Nanobody design against a filamentous hemagglutinin family protein

An aspartate on one of the target's strands stands out in this site: it forms salt bridges with two arginines of the starting nanobody, amid a largely hydrophobic stretch of surface. The target is a filamentous hemagglutinin family protein from Pectobacteriaceae, and the sequence may cover just one domain. All structures and binding outcomes here come from computation, and none has been measured.

Target sequence: MVSPNRSTLAGYLEVGGKQASVMVANPYGITCDGCGFINTPQVTLTAGKPQFDAQGKLNGIEVKRGDITLTGQGLDASNSDYLSLISRTAQIKAGLNANDVQVVLGANQIDADGKITA

Starting nanobody (VHH): QVQLVESGGGLVQAGGSLRLSCTASGRTSSIDDMAWFRQAPGKERDRVSAITIAIGYTWYHDSVKGRFTISRDNAKNTVYLQMNSLKPEDTAVYYCAARLIFPFGGPPGDYYWGQGTQVTVSS

This is the structural model for those sequences.
């Protein structure tokens, strides 16, 4: 039996040098167990499929089935200005530490400006 | 566009309690979070507490942790701020605020604001 793999994030992801925003995307789902982020003004975790234009720029996210699960030691985005969670469902079974959070749930097409279309 | 209507402010003695309410109307399905801010005379407007509408994640400024509790009633599009153990330094105009879902890769958009309600804590 073979199934696509979720991403499991544990420990801290640090951007070396100049700070940068980070997107972690896996349409099959993301689990955070003691994950965190350093030197990242905006963090996006999405259980959606990023879409890119002809110039390679992100122009949307397609969300179908994946979830985001926070478990164990939870998620630490306290060093980031903004945290976005974008998925079909979310299971918050552990702590979430962030300065600003958005959570977009459901089966959606989301454009780069955050506008949601079904 | 979102309209916000606050209630519950007033005058209370130090150590007392008040409960603020804020009801949202308009594009309520697009609201990401609602928050309470306060502004004392001559000071900037500071965020006191916030709650995400989808999952109920709460945030509190350190100066109010343990004394204030934010909660939501999504069926009524209403958030509440229960303020206990009030101190004279809590005196301010309290504003309800709401923010729509914002672009990933960019900053959040501007808050929509209520008109504010005065809270005065006497010593």
């Amino acid at each position: 039996m073979v199934s696509p793999n979720r991403s499991t994030l544990a420990g801290y992801l640090e951007v070396g040098g100049k700070q940068a925003s980070v997107m972690v995307a896996n349409p099959y789902g993301i689990t955070c167990d003691g994950c965190g982020f350093i030197n990242t003004p905006q963090v996006t975790l999405t259980a959606g499929k990023p879409q890119f234009d002809a110039q390679g720029k992100l122009n949307g996210i397609e969300v179908k089935r994946g979830d985001i699960t926070l478990t164990g030691q939870g998620l630490d985005a306290s060093n980031s200005d903004y945290l976005s969670l974008i998925s079909r469902t979310a299971q918050i079974k552990a702590g979430l530490n962030a300065n600003d959070v958005q959570v977009v749930l459901g089966a959606n097409q989301i454009d780069a400006d955050g506008k949601i279309t079904a | 566009q979102v309209q916000l209507v606050e209630s519950g402010g007033g005058l209370v003695q130090a150590g007392g309690s008040l409960r603020l309410s804020c009801t949202a109307s308009g594009r309520t399905s697009s609201i990401d979070d609602m928050a309470w801010f306060r502004q004392a005379p001559g000071k900037e407007r500071d965020r006191v507490s916030a709650i995400t509408i989808a999952i109920g994640y709460t945030w509190y400024h350190d100066s109010v942790k343990g004394r204030f509790t934010i909660s939501r009633d999504n069926a009524k599009n209403t958030v509440y701020l229960q303020m206990n153990s009030l101190k004279p330094e809590d005196t301010a105009v309290y504003y309800c605020a709401a923010r729509l879902i914002f672009p990933f890769g960019g900053p959040p958009g501007d808050y929509y604001w209520g008109q504010g309600t005065q809270v005065t804590v006497s010593s």

Residues are numbered sequentially along each chain, without an antibody numbering scheme. The aspartate is target D100, and its partners are binder R47 in the framework and R99 in CDR3. The binder's CDR1 lies against target Q102 and V103, while CDR2 covers target I92, L96, V101, V103 and L105. CDR3 reaches across to target Y82 and a group of isoleucines. Each step makes one or more replacements in the template, meaning the best design so far, and is compared with it.

Step 1 is R99S/F104Y, both in CDR3. Binder R99 pairs with target D100, and binder F104 sits against target I61, I86 and I110. The mutant should bind less avidly than the template, which is kept. No reliable bound structure emerges. Serine cannot supply the salt bridge, and tyrosine brings a hydroxyl to a nonpolar patch, so either could be responsible.

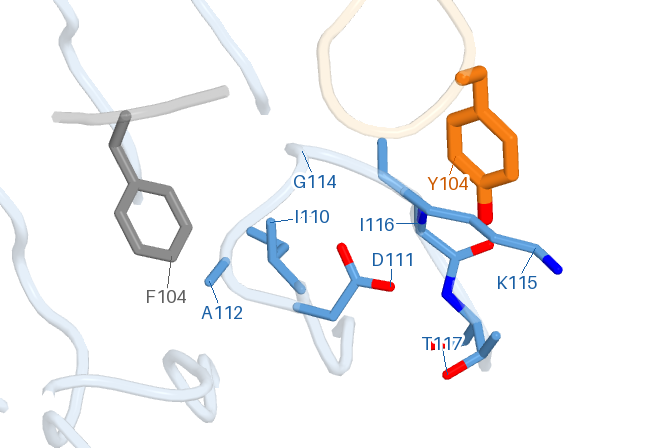
F104Y laid onto the earlier design's pose near target I110, D111, A112 and I116, with the old side chain gray, the new one orange and the target's residues blue. The close-ups each come from a single predicted structure, whose polar contacts are dashed; a bond that most other predictions lack is treated as absent in the text.

Step 2 is R99N/F102R. Besides the salt bridge at R99, this involves binder F102, which rests on target Y82 and Q102 and hydrogen-bonds to the latter through its backbone. Following these replacements, predicted binding is reduced, and both are dropped. The model again cannot place the nanobody with confidence. The new arginine evidently does not compensate for the old one, though the loss of the aromatic ring may be costly in itself.

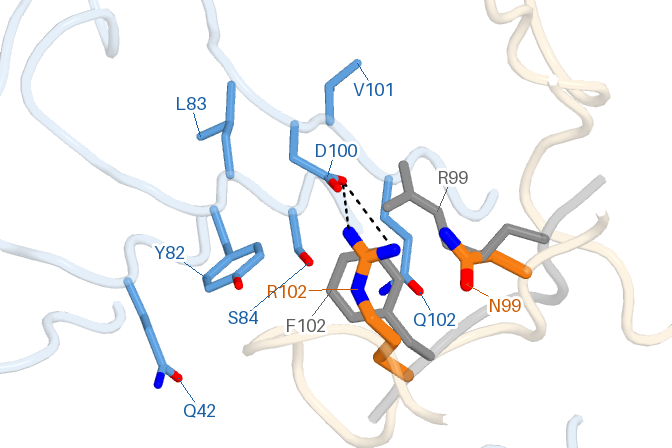
R99N/F102R with target Y82, D100, V101 and Q102.

Step 3 is D32N in CDR1. Binder D32 lies against target Q102 and hydrogen-bonds to the backbone of target V103. Per the model, D32N probably boosts affinity, and it enters the template. Asparagine keeps both contacts and adds a hydrogen bond to the backbone of target V101. An amide can donate as well as accept hydrogen bonds, which suits an exposed strand backbone. Shedding a negative charge near target D100 may also help.

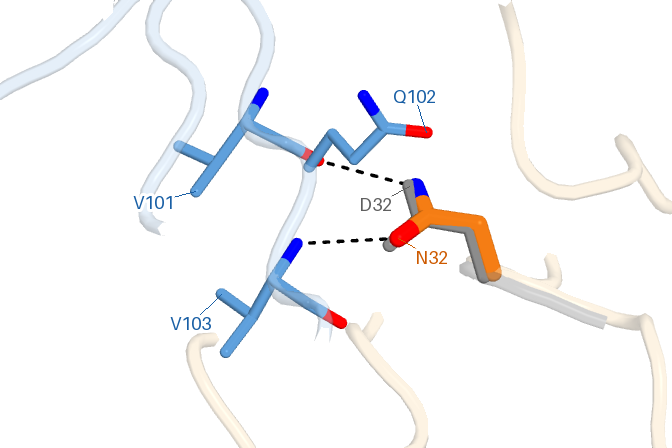
D32N with target V101, Q102 and V103.

Step 4 is T52D in CDR2, where the threonine only grazes target V101. Given T52D, the model would expect diminished binding, so threonine stays. The aspartate brushes target V101 and V103. Binder F104 picks up target G114 but leaves G60, binder N32 loses its hydrogen bond to target V103, and binder I101 comes off target V104. A carboxylate beside two valines has no good partner, and it may unsettle the neighboring loops.

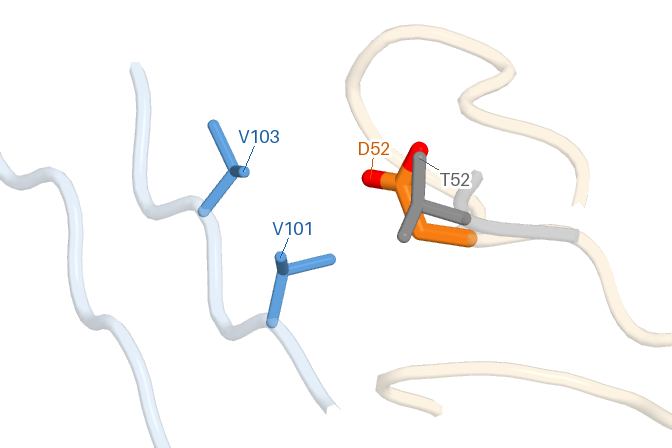
T52D with target V101 and V103.

Step 5 is P103A in CDR3, where the proline leans on target D113. In terms of predicted binding, P103A is neither a clear gain nor a clear loss, and it is not adopted. Alanine still touches target D113, although binder F104 loses contact with target G60 and D111. The proline ring seems dispensable for this contact.

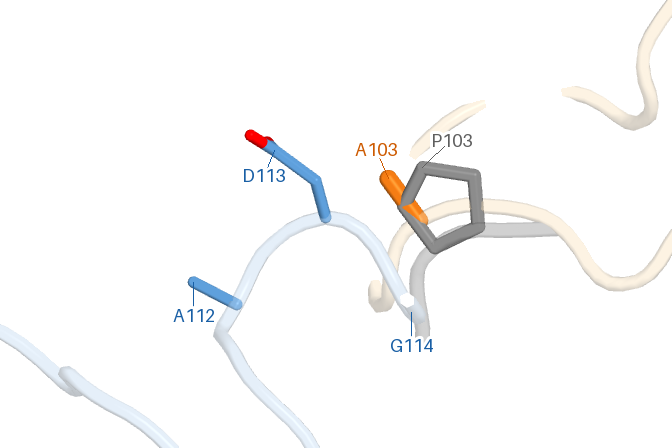
P103A with target A112, D113 and G114.

Step 6 is D33T/I101P. Binder D33 in CDR1 has no consistent contact with the target, and binder I101 in CDR3 rests on target V104. The computed outcome for engagement of the target is an improvement, and both join N32 in the template. T33 lightly touches target V101, and P101 keeps the contact with target V104. Binder N32 gives up its bond to target V101, and binder F104 loses target G60 and D111, so the contacts do not explain the gain. Removing another acid or stiffening CDR3 with proline could account for it, but the two are not tested separately.

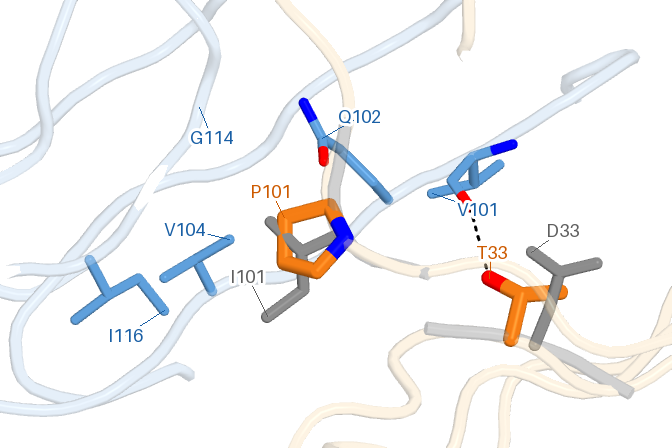
D33T/I101P with target V101, Q102, V104 and I116.

Step 7 tries P103A on this newer template, where the proline still meets target D113. The mutant should bind about as well as the template does, and proline is retained. Alanine again holds the contact, while binder P101 slips off target V104 and binder F104 off target M23. The same result in two backgrounds suggests that either small side chain will serve.

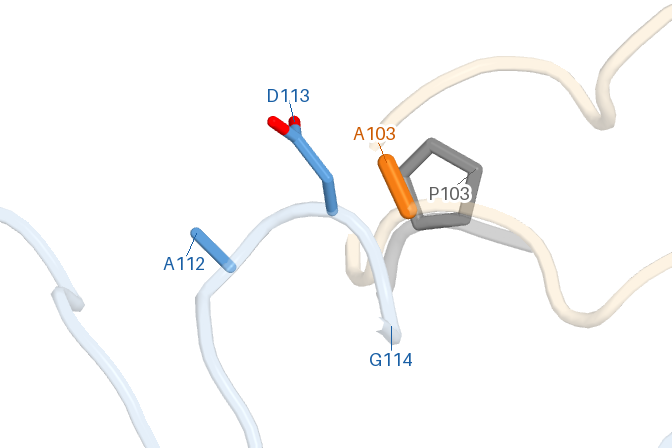
P103A with target A112, D113 and G114.

Step 8 is P107G, further along CDR3, where the proline now makes only glancing contact with target Q42. Following P107G, predicted binding is essentially unaltered, so the template stands. Glycine skims target Q42 and Y82. Swapping a rigid residue for a flexible one with so little effect suggests that this position contributes little.

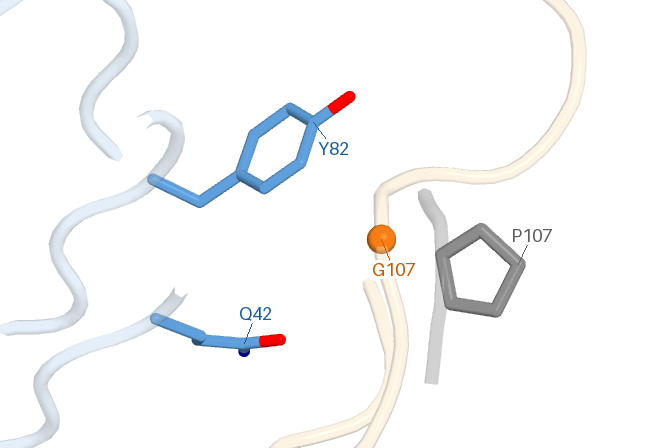
P107G with target Q42 and Y82.

Step 9 is T52M/F102Y. In the current template, binder T52 sits against target V101, and binder F102 keeps its contacts with target Y82 and Q102. Per the model, the pair probably lowers affinity sharply, and it is discarded. There is no dependable complex to inspect. Methionine removes the threonine hydroxyl, while tyrosine adds one to a ring that may have no room for it. Their effects cannot be separated.

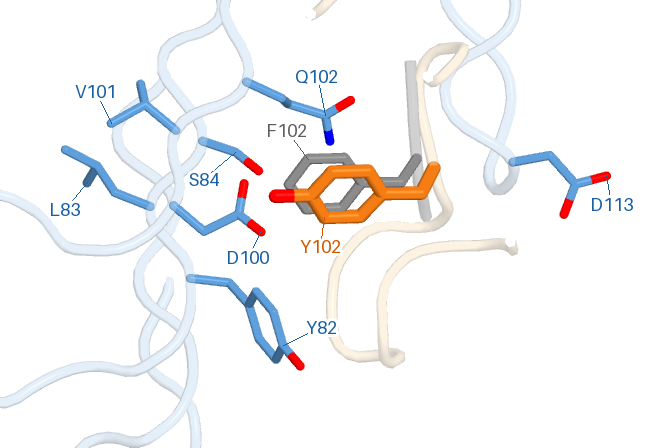
F102Y with target Y82, L83, S84 and Q102.

Step 10 is Y57L/R99Y. Binder Y57 in CDR2 covers target L96 and V101 and hydrogen-bonds to the backbone of target L96 and A98, while binder R99 pairs with target D100. Given these replacements, the model would expect greatly diminished binding, and neither is kept. The binding mode becomes uncertain. Leucine is hydrophobic but cannot make the tyrosine's hydrogen bonds, and tyrosine at 99 has no positive charge, so two polar anchors are probably lost at once.

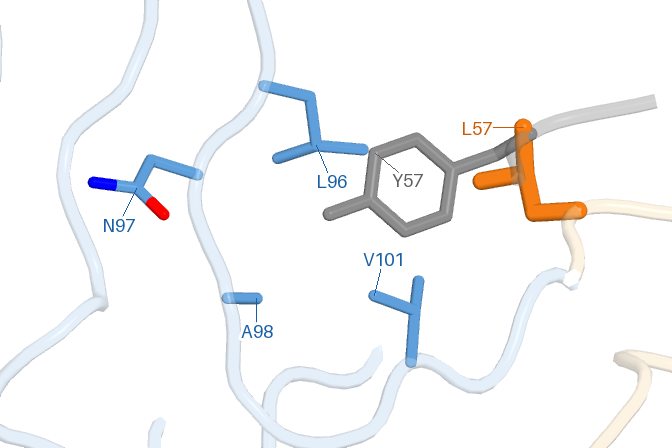
Y57L with target L96, N97, A98 and V101.

Step 11 is T52W/G105L. Binder T52 contacts target V101, and binder G105 in CDR3 just reaches target Q42. In terms of predicted binding, the pair is a step backward, and the template is unchanged. Tryptophan lies over target D100 and V101 and hydrogen-bonds to the V101 backbone, while leucine reaches target L58. Binder F104 gains target D111, and binder P101 loses target V104. The added contacts do not translate into a better design, perhaps because the ring crowds target D100 or the loop needs glycine's flexibility.

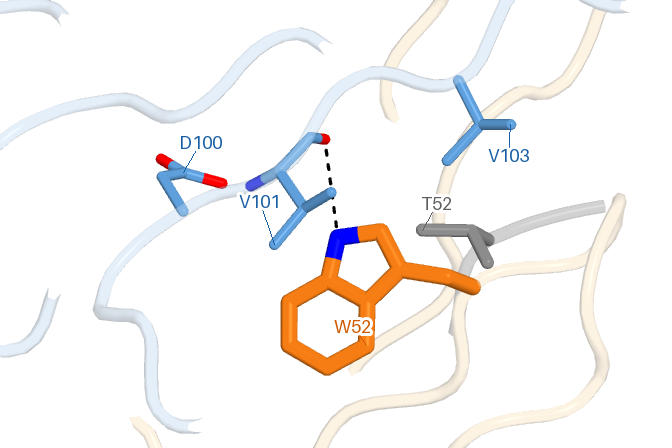
T52W with target D100, V101 and V103.

Step 12 is T52R/F102Y, again replacing the binder's threonine on target V101 and its phenylalanine on target Y82 and Q102. The computed outcome is a large loss, and both are dropped. No convincing bound arrangement is found. Arginine is a poor match for a valine surface, but F102Y is shared with step 9 and could explain both results.

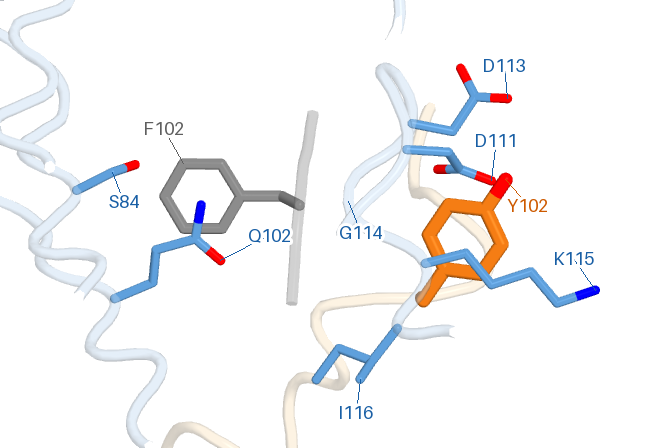
F102Y laid onto the earlier design's pose, with target S84, Q102, D111 and D113.

Step 13 is A54G/Y57R, both in CDR2. Binder A54 nestles against target V103 and L105, and binder Y57 spans target L96, A98 and V101. The mutant should bind far less avidly than the template, which is kept. Its position on the target cannot be modelled reliably. Glycine removes a methyl group and arginine puts a charge in place of a ring, so both plausibly weaken CDR2's hold on this hydrophobic surface.

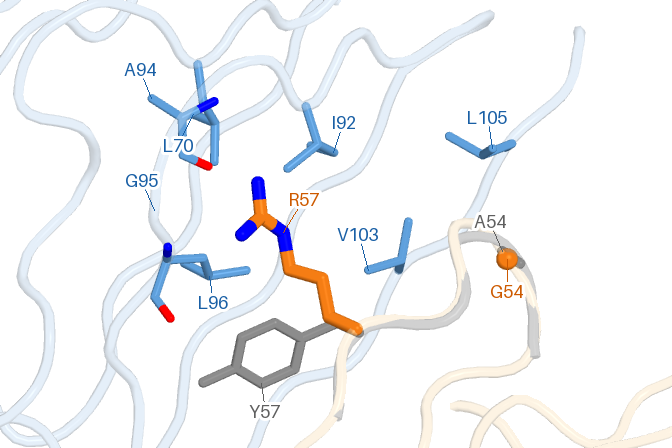
A54G/Y57R laid onto the earlier design's pose, with target I92, L96, V103 and L105.

Step 14 is N32H/P108A. Binder N32 touches target Q102 and hydrogen-bonds to the backbone of target V103, and binder P108 in CDR3 rests on target Y82. Following these replacements, predicted binding is enhanced, and both enter the template. H32 now lies on target V104, while A108 has no lasting contact. Binder P101 moves from target V104 to G114 and K115, binder F102 gains target L83, and binder G106 loses its backbone hydrogen bond to target Q42. CDR3 appears to settle into a better fit, though neither replacement can be credited alone. The asparagine's hydrogen bond is evidently not essential.

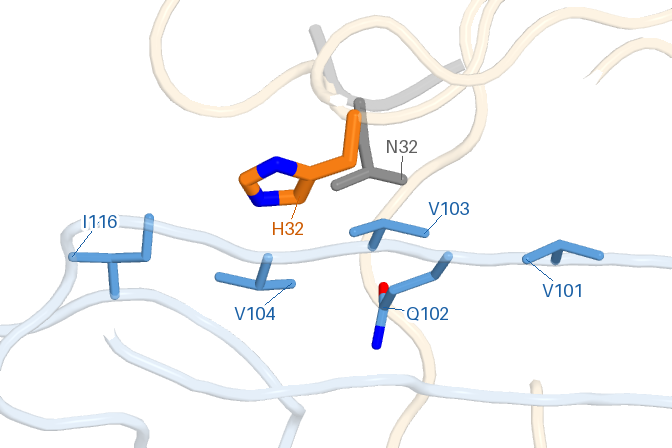
N32H with target Q102, V103 and V104.

Step 15 is T52I, where the threonine now contacts both target V101 and V103. Per the model, T52I probably lowers affinity greatly, so threonine remains. No trustworthy complex results, although isoleucine looks like a natural partner for valines. Size alone is an unlikely explanation, since the larger tryptophan still allows a bound structure in step 11. The threonine's hydroxyl and compact shape may together support CDR2, but the contacts do not settle this.

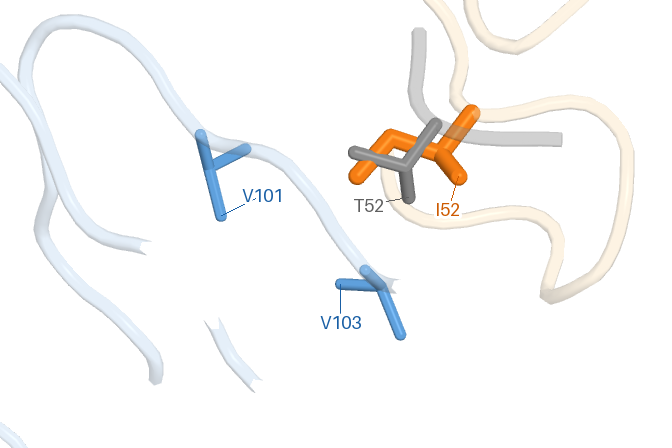
T52I with target V101 and V103.

The best design overall comes from step 14. It carries D32H/D33T/I101P/P108A relative to the start, is predicted to bind far better, and has a confidently modelled interface.

Final sequence: QVQLVESGGGLVQAGGSLRLSCTASGRTSSIHTMAWFRQAPGKERDRVSAITIAIGYTWYHDSVKGRFTISRDNAKNTVYLQMNSLKPEDTAVYYCAARLPFPFGGPAGDYYWGQGTQVTVSS

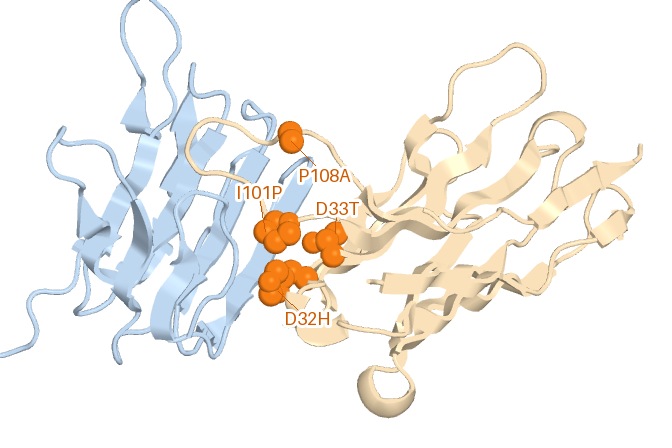
The whole final complex, with the target pale blue, the binder pale orange and the side chains that differ from the start as orange spheres.

The predictions favor a binder that meets target D100 with positive charge and covers the surrounding surface with closely fitting, uncharged side chains. In the final design, binder R47 and R99 form the salt bridges and Y111 adds a hydrogen bond. Binder F102 lies across target Y82, L83 and D100 to Q102, while F104 fills the patch formed by target M23, L58, I61, I86 and I110. In CDR2, binder A54 and I55 supply aliphatic contacts around target V103, and Y57 offers a ring to target L96 and V101 and a hydrogen bond to the A98 backbone. Every variant that replaces binder A54, Y57, R99, F102 or F104 fares worse, even with tyrosine for phenylalanine, though each also carries a second replacement.

Along the target strand from V101 to V104, the predictions favor neutral polar binder residues: histidine or asparagine at 32, and threonine at 33 (tested only with P101), which hydrogen-bonds to the target V101 backbone in the final design. Binder position 52 does best as threonine, with both aspartate and isoleucine unfavorable on their own. Positions 103 and 107 tolerate the smaller residues tried. The main things to avoid are acidic side chains facing this strand, loss of the arginine at 99, and added bulk chosen only because it makes more contacts.